Interviewer: The target is a Pseudomonas response regulator transcription factor, possibly just one domain: MPIPTPLIAVVDDDDALLASIDSLLRSVGYEAQLFACAEDFLASENVDRTDCLMTDIHMMPGISGLELQNELANRGYKFPVIFMTAHAEVSVRNQAIDRGAIGFLVKPFNGQAILDCVEDALTRSNKNTGGNA

The starting antibody Fv, numbered sequentially along each chain, is: VH: EVQLVESGGGLVQPGGSLRLSCAASGYSIIKAPIHWVRQAPGKGLEWVGMILAGGSIKRFNPNFKDRFTISADTSKNTAYLQMNSLRAEDTAVYYCATRAPKKNGLGYWGQGTLVTVSS VL: DIQMTQSPSSLSASVGDRVTITCKSSQSITLKKSKKNALAWYQQKPGKAPKLLIYWANKLQSGVPSRFSGSGSGTDFTLTISSLQPEDFATYYCQQLYSDHWTFGQGTKVEIK

A model of the two together, with the target as the first chain:
Amino acid sequence: MPIPTPLIAVVDDDDALLASIDSLLRSVGYEAQLFACAEDFLASENVDRTDCLMTDIHMMPGISGLELQNELANRGYKFPVIFMTAHAEVSVRNQAIDRGAIGFLVKPFNGQAILDCVEDALTRSNKNTGGNA
Amino acid sequence: EVQLVESGGGLVQPGGSLRLSCAASGYSIIKAPIHWVRQAPGKGLEWVGMILAGGSIKRFNPNFKDRFTISADTSKNTAYLQMNSLRAEDTAVYYCATRAPKKNGLGYWGQGTLVTVSS
Amino acid sequence: DIQMTQSPSSLSASVGDRVTITCKSSQSITLKKSKKNALAWYQQKPGKAPKLLIYWANKLQSGVPSRFSGSGSGTDFTLTISSLQPEDFATYYCQQLYSDHWTFGQGTKVEIK
Repeated sequence: MPIPTPLIAVVDDDDALLASIDSLLRSVGYEAQLFACAEDFLASENVDRTDCLMTDIHMMPGISGLELQNELANRGYKFPVIFMTAHAEVSVRNQAIDRGAIGFLVKPFNGQAILDCVEDALTRSNKNTGGNA
Repeated sequence: EVQLVESGGGLVQPGGSLRLSCAASGYSIIKAPIHWVRQAPGKGLEWVGMILAGGSIKRFNPNFKDRFTISADTSKNTAYLQMNSLRAEDTAVYYCATRAPKKNGLGYWGQGTLVTVSS
Repeated sequence: DIQMTQSPSSLSASVGDRVTITCKSSQSITLKKSKKNALAWYQQKPGKAPKLLIYWANKLQSGVPSRFSGSGSGTDFTLTISSLQPEDFATYYCQQLYSDHWTFGQGTKVEIK
């Protein structure tokens, strides 16, 4: 049975950022699926196959990244969620952590920060007890 | 083919209650929200609210706060609009609608169901 | 609450005319990152459900004739019908999809002259 390539879903309404993250993730052996909004991710055929979600917090119009995390949890999904934001507001960070977010990336971020965060998220999700790495 | 069919409209007295159904086919309501939009006779369109069928995400027009609720039953692929304390101004055709992927507009609409609030 | 105001409320036109309908929002509905405009246009004929014409302010819905076009950004938006056809006599609505409370314009009725 082949070892599956990790599938990273990326949700952000910035097309240029999506393209940059896609290129970066593929360069280190991940697969990426790109979505301009949370609703498009939820409608996709790939939610069940997602190994890690990277999502912007403040997406207008529609569902926020925090609402997306909550909806995925309500559906029983356990894959890690990494938030991306232009500003690290303490109340939003605390709310995301309370809901089990693995990572929090403040824009602008460099490629190594993205890769480190994704690798950490995937490592944590592979443990039977859900412990931190 | 995506189809939406409303039902449950009819004549009701002021102060009464009515539950509308929106039966969806051709897609799962867990994948895209169901919206309710109404239109009073001779008037324009008024958005009522929406539900994404996981149940954690609902939006409401504040004009209907506390009188209307939206729910869904994923096993029946059906959304519901519960209307309470009905008034004459609630007389309207009620539509359900949903969006297509990657489009921000409501691309799929039901035929509408008429609610008449009259003594 | 974002108010949407259409102009005119009605108009009379002949087949072949260029028709322009405007829609003004009480605040900007341009997305900060993507710069897309959260505006849709609908056509409605009597006794029928609305039909989506334009999404993201300027994108033509599948099956909609190319004589329809949308433009604008920020607070000011326009629907244009370049050469009016008999089947285009209808009521047209704009809608903002920017906020948590979606709102429609009051409608513009296009009538036969």

Where do they meet?

Designer: On a largely acidic surface. The heavy chain faces the target's helical residues Asp40, Glu67, Glu71 and Arg75, along with loop residue Ile63. The light chain meets the target's loops around Asp13, Met60 and Pro61. All structures and binding effects here are predictions and may be mistaken.

Interviewer: How would binding shift with heavy-chain Leu52Pro + Gly54Ile + Ile57Gln?

Designer: In CDR-H2, Leu52 rests on the target's Glu71, Gly54's backbone hydrogen-bonds to it, and Ile57 touches the target's Ile63, Glu67 and Glu71. Binding would probably weaken sharply. No reliable complex emerges. Proline and a branched replacement for glycine may distort the loop, though the effects can't be separated.

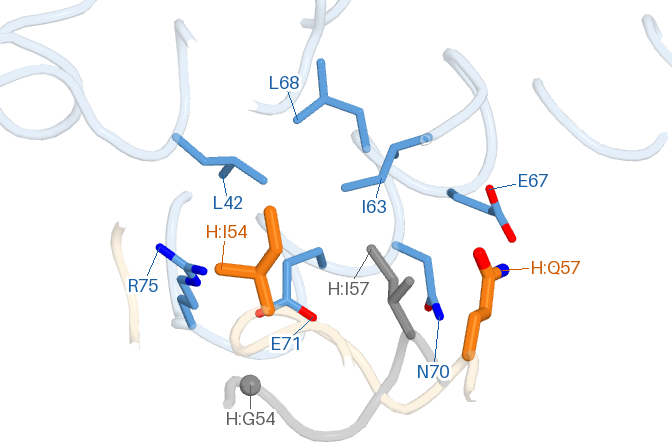
Heavy-chain Ile57Gln and Gly54Ile overlaid on the earlier pose near target Ile63, Glu67 and Glu71, with old side chains gray, new ones orange and target residues blue. Dashes in these pictures mark polar contacts in a single prediction; the discussion ignores those that don't recur across predictions.

Interviewer: Is heavy-chain Ile30Leu + light-chain Ser34Arg + Leu97Ala + Tyr98Trp better, worse or the same?

Designer: Ile30's backbone hydrogen-bonds to the target's Arg75. Ser34 grazes target Asp13, Leu97 grazes Pro61, and Tyr98 lies against Met60. The prediction is better, so this becomes the working design. Leu30 keeps the bond and also nestles against Arg75, Arg34 leans on target Asp13 and Ala36, and Ala97 and Trp98 skim Pro61. The added contact may outweigh losses elsewhere, including light-chain Lys33's salt bridge to target Asp56.

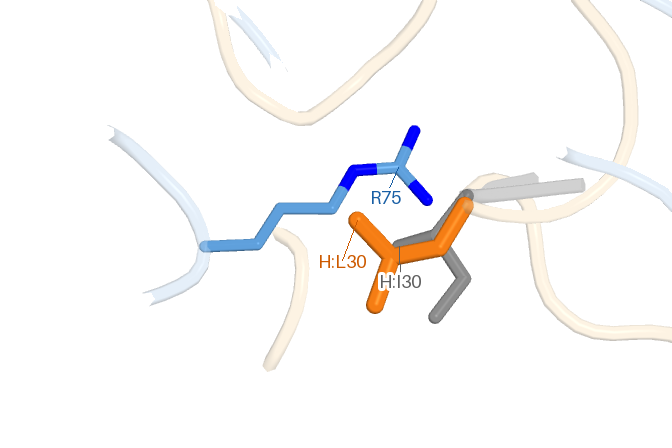
Heavy-chain Ile30Leu beside target Arg75.

Interviewer: Does heavy-chain Gly55Arg + Lys102Arg + light-chain Ser99Ala bind more tightly or more loosely?

Designer: The old residues only brush the target's Glu71, Asp40 and Pro61, respectively. Much more loosely, by prediction, with no dependable binding position. Positive charge seems suited to an acidic surface, but arginine may not fit where the CDR-H2 turn has glycine.

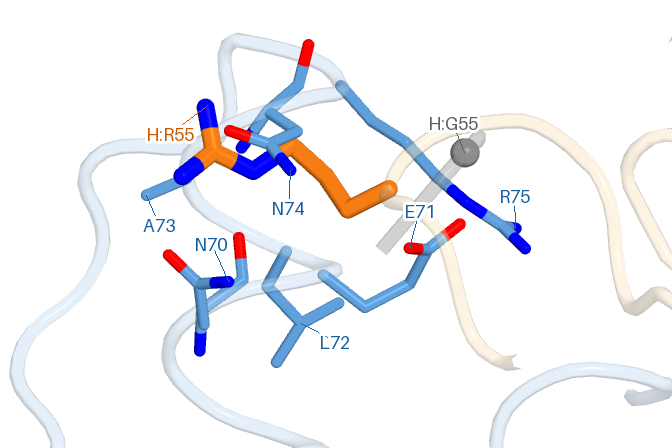
Heavy-chain Gly55Arg overlaid on the earlier pose near target Glu71, Asn74 and Arg75.

Interviewer: Say what heavy-chain Ile57Val + light-chain Leu31Gly + Lys36Arg does to the interaction.

Designer: Ile57 sits against the target's Ile63 and Glu71, Leu31 against its Pro61, and Lys36 has no lasting contact. The modelled interaction tightens, and all three replacements carry forward. Val57 touches target Glu67, while Gly31 and Arg36 make no consistent contact. Heavy-chain Leu52 now reaches target Ile63 and Glu71, and heavy-chain Gly54 gains a backbone hydrogen bond to target Asn74. The smaller valine may let the loop settle closer.

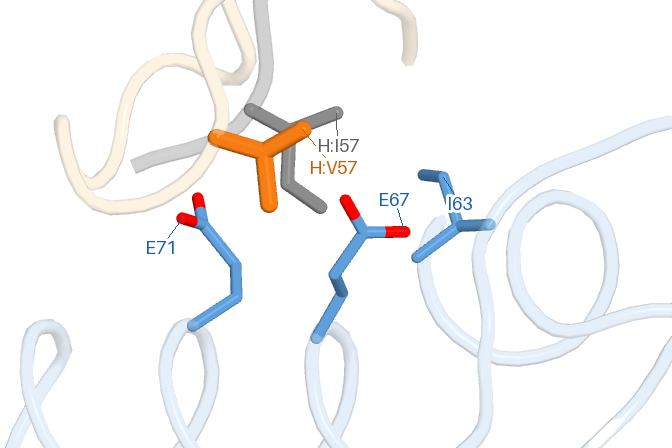
Heavy-chain Ile57Val with target Ile63, Glu67 and Glu71.

Interviewer: What does heavy-chain Gly107Ala + light-chain Arg34Ser do to the strength of the complex?

Designer: Gly107 has no stable target contact. Arg34 forms a salt bridge with the target's Asp15, hydrogen-bonds to Asp13's backbone, and touches Asp13 and Ala36. The pair is predicted to strengthen it and joins the working design. Ala107 makes no lasting contact either, and the restored Ser34 merely grazes Asp13, so the contacts don't explain the gain.

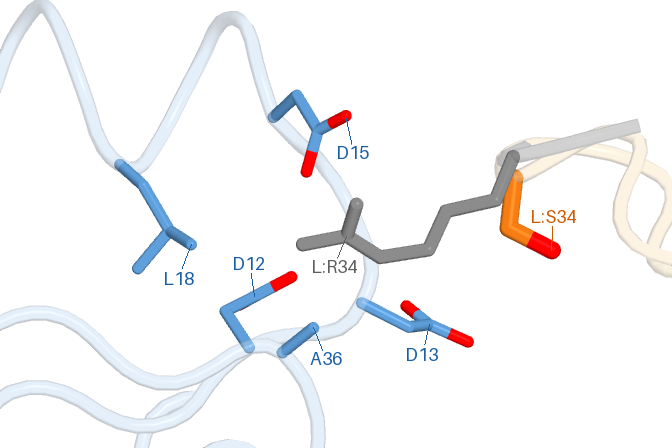
Light-chain Arg34Ser near target Asp13, Asp15 and Ala36.

Interviewer: Does heavy-chain Ser56Ala + Arg59His do anything to binding?

Designer: Ser56 touches the target's Asn70 and hydrogen-bonds with Glu71 through both side chain and backbone. Arg59 lies along target Ile63 and forms a salt bridge with Glu67. Yes, predicted binding weakens greatly, and the complex becomes uncertain. Alanine lacks the hydroxyl, and histidine is shorter and mostly uncharged, so both acids probably lose partners.

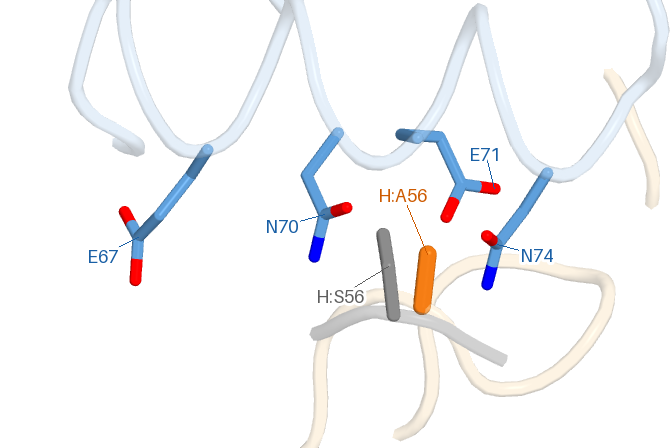
Heavy-chain Ser56Ala overlaid on the earlier pose near target Asn70, Glu71 and Asn74.

Interviewer: How would binding change with heavy-chain Lys102Gly + light-chain Asn58Asp + Trp102His?

Designer: Lys102, in CDR-H3, hydrogen-bonds through its backbone to the target's Asp40. Neither light-chain residue holds a target contact. Binding would likely weaken. Gly102 keeps that bond and the light-chain replacements gain nothing, so the cause isn't visible at the interface. A floppier loop or altered support within the antibody could contribute.

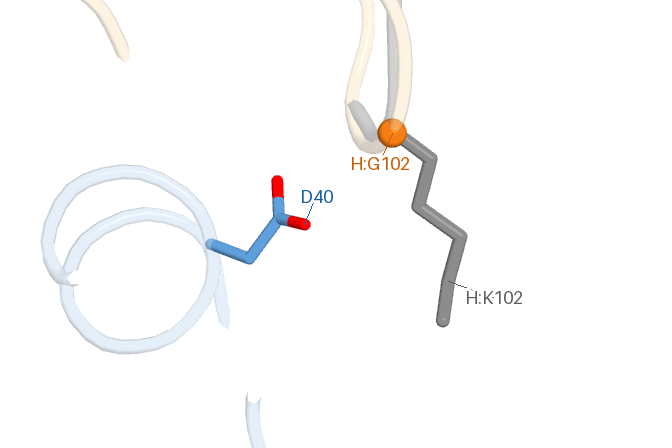
Heavy-chain Lys102Gly beside target Asp40.

Interviewer: How does heavy-chain Leu52Lys + Gly55Leu + light-chain Lys33Gln + Trp98Phe compare with the working design?

Designer: Leu52 fits against the target's Leu42, Ile63 and Glu71, and Trp98 covers its Met60 and Pro61. Gly55 skims target Glu71 and Asn74, and Lys33 skims Asp14. It is predicted to be far worse, without a trustworthy arrangement. Putting a charge against nonpolar residues and crowding the turn are both plausible causes.

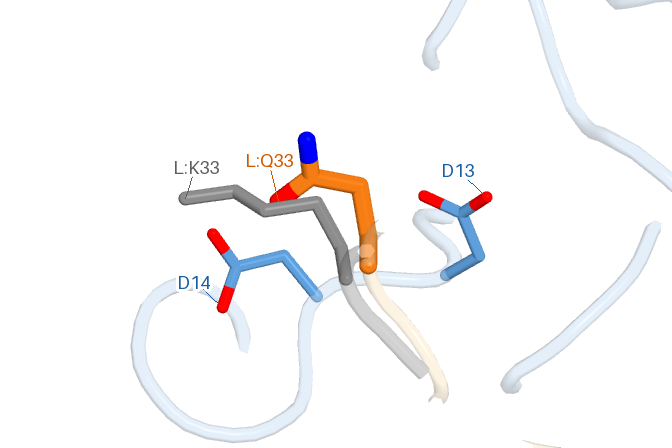
Light-chain Lys33Gln overlaid on the earlier pose near target Asp13 and Asp14.

Interviewer: Is binding tighter or looser with heavy-chain Leu30Gln + Arg99His?

Designer: Leu30 holds the target's Arg75 by side-chain contact and a backbone hydrogen bond, and Arg99 forms a salt bridge with its Asp40. Much looser, in the prediction. Gln30 preserves both contacts, but His99 loses its hold, and heavy-chain Lys102's bond to Asp40 goes too. Heavy-chain Val57 takes over from Leu52 against target Ile63. Releasing Asp40 seems the likeliest cause.

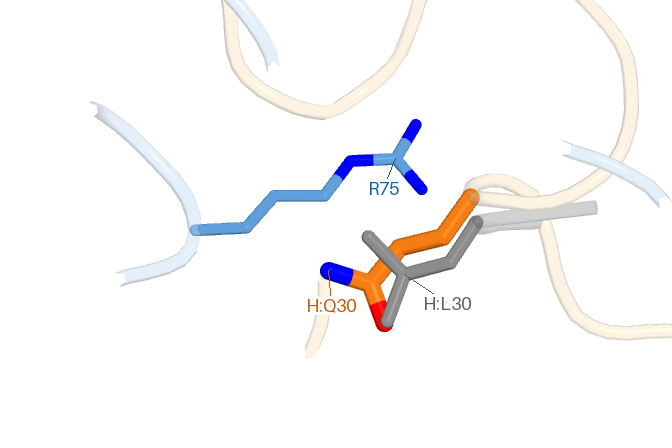
Heavy-chain Leu30Gln beside target Arg75.

Interviewer: Say what happens with heavy-chain Arg59Trp + Arg99His + Lys102Tyr + light-chain Ala38Phe.

Designer: The arginines pair with the target's Glu67 and Asp40, Lys102's backbone also binds Asp40, and Ala38 touches target Pro61. The computed interaction loosens drastically, leaving no credible pose. Both salt bridges lose their positive partners, and the aromatic rings may crowd the interface.

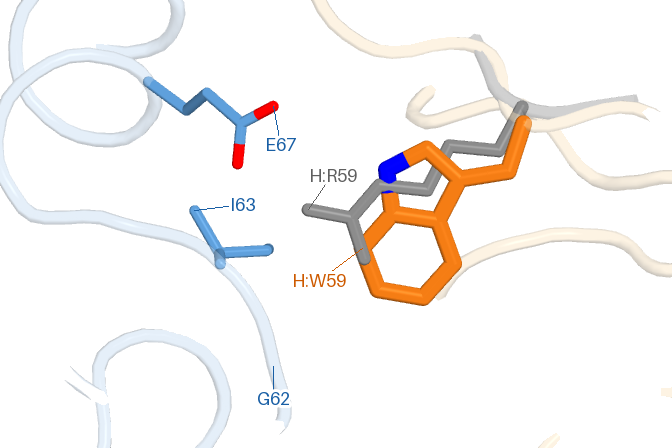
Heavy-chain Arg59Trp with target Gly62, Ile63 and Glu67.

Interviewer: What does heavy-chain Leu30Gly + Val57Phe + Arg99Asn do to the complex?

Designer: The old residues engage the target's Arg75, Glu67 and Asp40, respectively. It is expected to weaken the complex severely, and no placement is convincing. Asparagine can't supply arginine's charge, glycine has no side chain for Arg75, and phenylalanine may be too large.

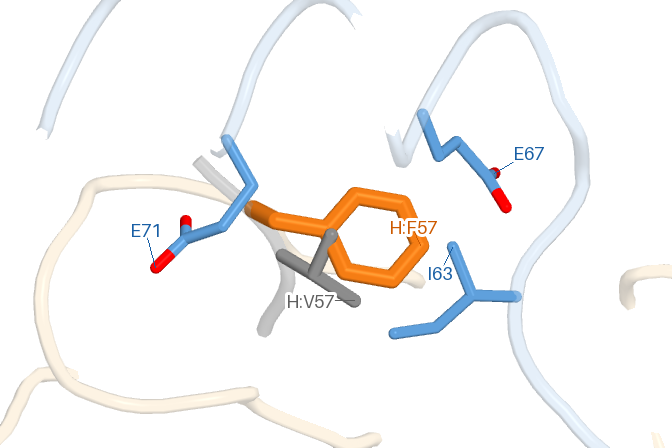
Heavy-chain Val57Phe with target Ile63, Glu67 and Glu71.

Interviewer: Does heavy-chain Leu52Phe + light-chain Trp56Val affect binding at all?

Designer: Leu52 contacts the target's Leu42, Ile63 and Glu71, while Trp56, in CDR-L2, rests on its Pro61. Yes, modelled binding drops steeply, with no well-defined complex. Both positions stay hydrophobic, so shape probably matters: phenylalanine may crowd its niche, and valine lacks the broad ring that suits proline.

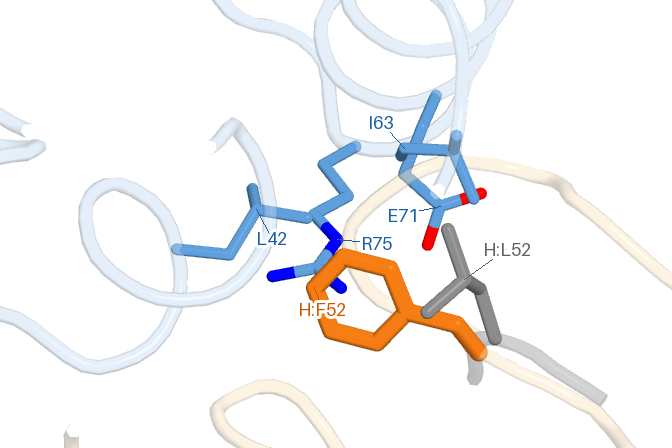
Heavy-chain Leu52Phe overlaid on the earlier pose near target Leu42, Ile63 and Glu71.

Interviewer: How would binding respond to heavy-chain Ile34Thr + Lys102Glu?

Designer: Ile34 has no regular target contact, and Lys102 has its backbone bond to the target's Asp40. Binding would probably strengthen, and this becomes the working design. Thr34 makes no lasting contact, Glu102 keeps the bond, and heavy-chain Arg99 gains contact with target Glu39. Glutamate may be tolerated near an acid because the bond uses the backbone, but neither replacement can be credited alone.

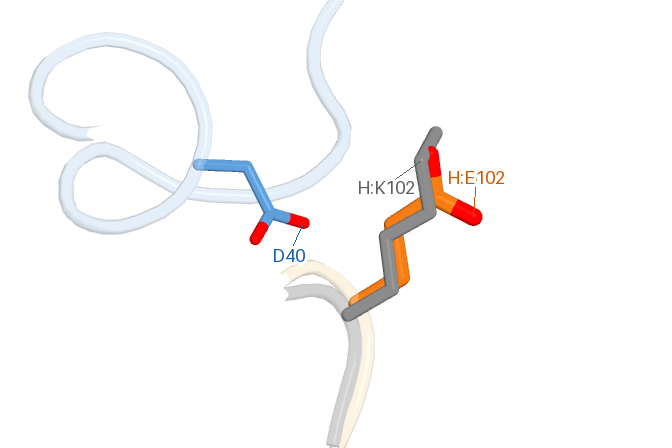
Heavy-chain Lys102Glu beside target Asp40.

Interviewer: Is heavy-chain Gly54Leu + Val57Ser better, worse or unchanged?

Designer: Gly54's backbone hydrogen-bonds to the target's Glu71 and Asn74, and Val57 touches its Glu67. Far worse, by prediction, and the binding position is unresolved. The turn may need glycine's backbone freedom, and serine offers less nonpolar surface than valine.

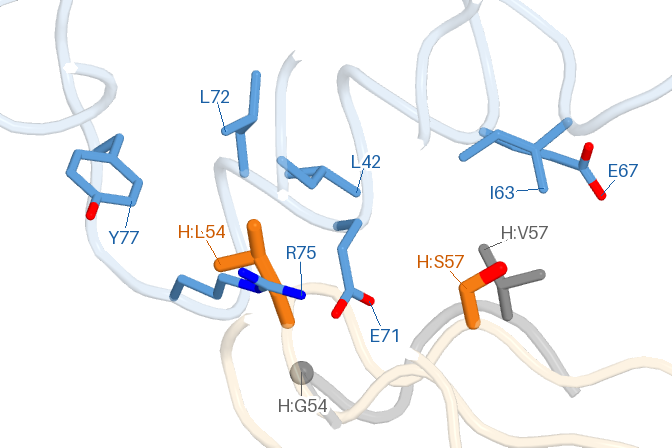
Heavy-chain Gly54Leu and Val57Ser overlaid on the earlier pose near target Glu67, Glu71 and Arg75.

Interviewer: Which design comes out best overall?

Designer: The working design that gained heavy-chain Ile34Thr + Lys102Glu: VH: EVQLVESGGGLVQPGGSLRLSCAASGYSILKAPTHWVRQAPGKGLEWVGMILAGGSVKRFNPNFKDRFTISADTSKNTAYLQMNSLRAEDTAVYYCATRAPEKNGLAYWGQGTLVTVSS VL: DIQMTQSPSSLSASVGDRVTITCKSSQSITGKKSKRNALAWYQQKPGKAPKLLIYWANKLQSGVPSRFSGSGSGTDFTLTISSLQPEDFATYYCQQAWSDHWTFGQGTKVEIK

It also carries heavy-chain Ile30Leu + Ile57Val + Gly107Ala and light-chain Leu31Gly + Lys36Arg + Leu97Ala + Tyr98Trp. Its predicted binding is far better than the starting design's, with a confidently modelled interface.

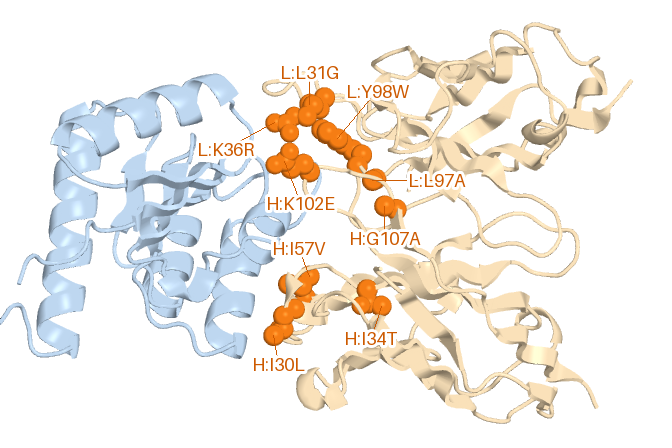
The final complex, with the target pale blue, the binder pale orange and side chains differing from the start as orange spheres.

Interviewer: What does this target want from a binder?

Designer: The predictions favor positive side chains meeting particular acids: heavy-chain Arg99 with the target's Asp40, and heavy-chain Arg59 with its Glu67. In the best design, heavy-chain Lys31 also pairs with target Glu45, and light-chain Arg36 with target Asp15.

They favor a compact heavy-chain Gly54, Gly55 and Ser56 turn hydrogen-bonding to target Glu71 and Asn74. Around it, modest aliphatic side chains suit the heavy chain: Leu52 against target Ile63, Val57 against Glu67, and Leu30 against Arg75. On the light chain, Trp56, Trp98 and small Ala38 cover the target's Met60 and Pro61 patch. Heavy-chain position 102 binds target Asp40 through its backbone and needn't be positive.

They argue against losing heavy-chain Arg59 or Arg99, enlarging the turn's glycines, or putting charge, proline or an aromatic ring at heavy-chain position 52. Because the replacements come in groups, each of these preferences remains an inference.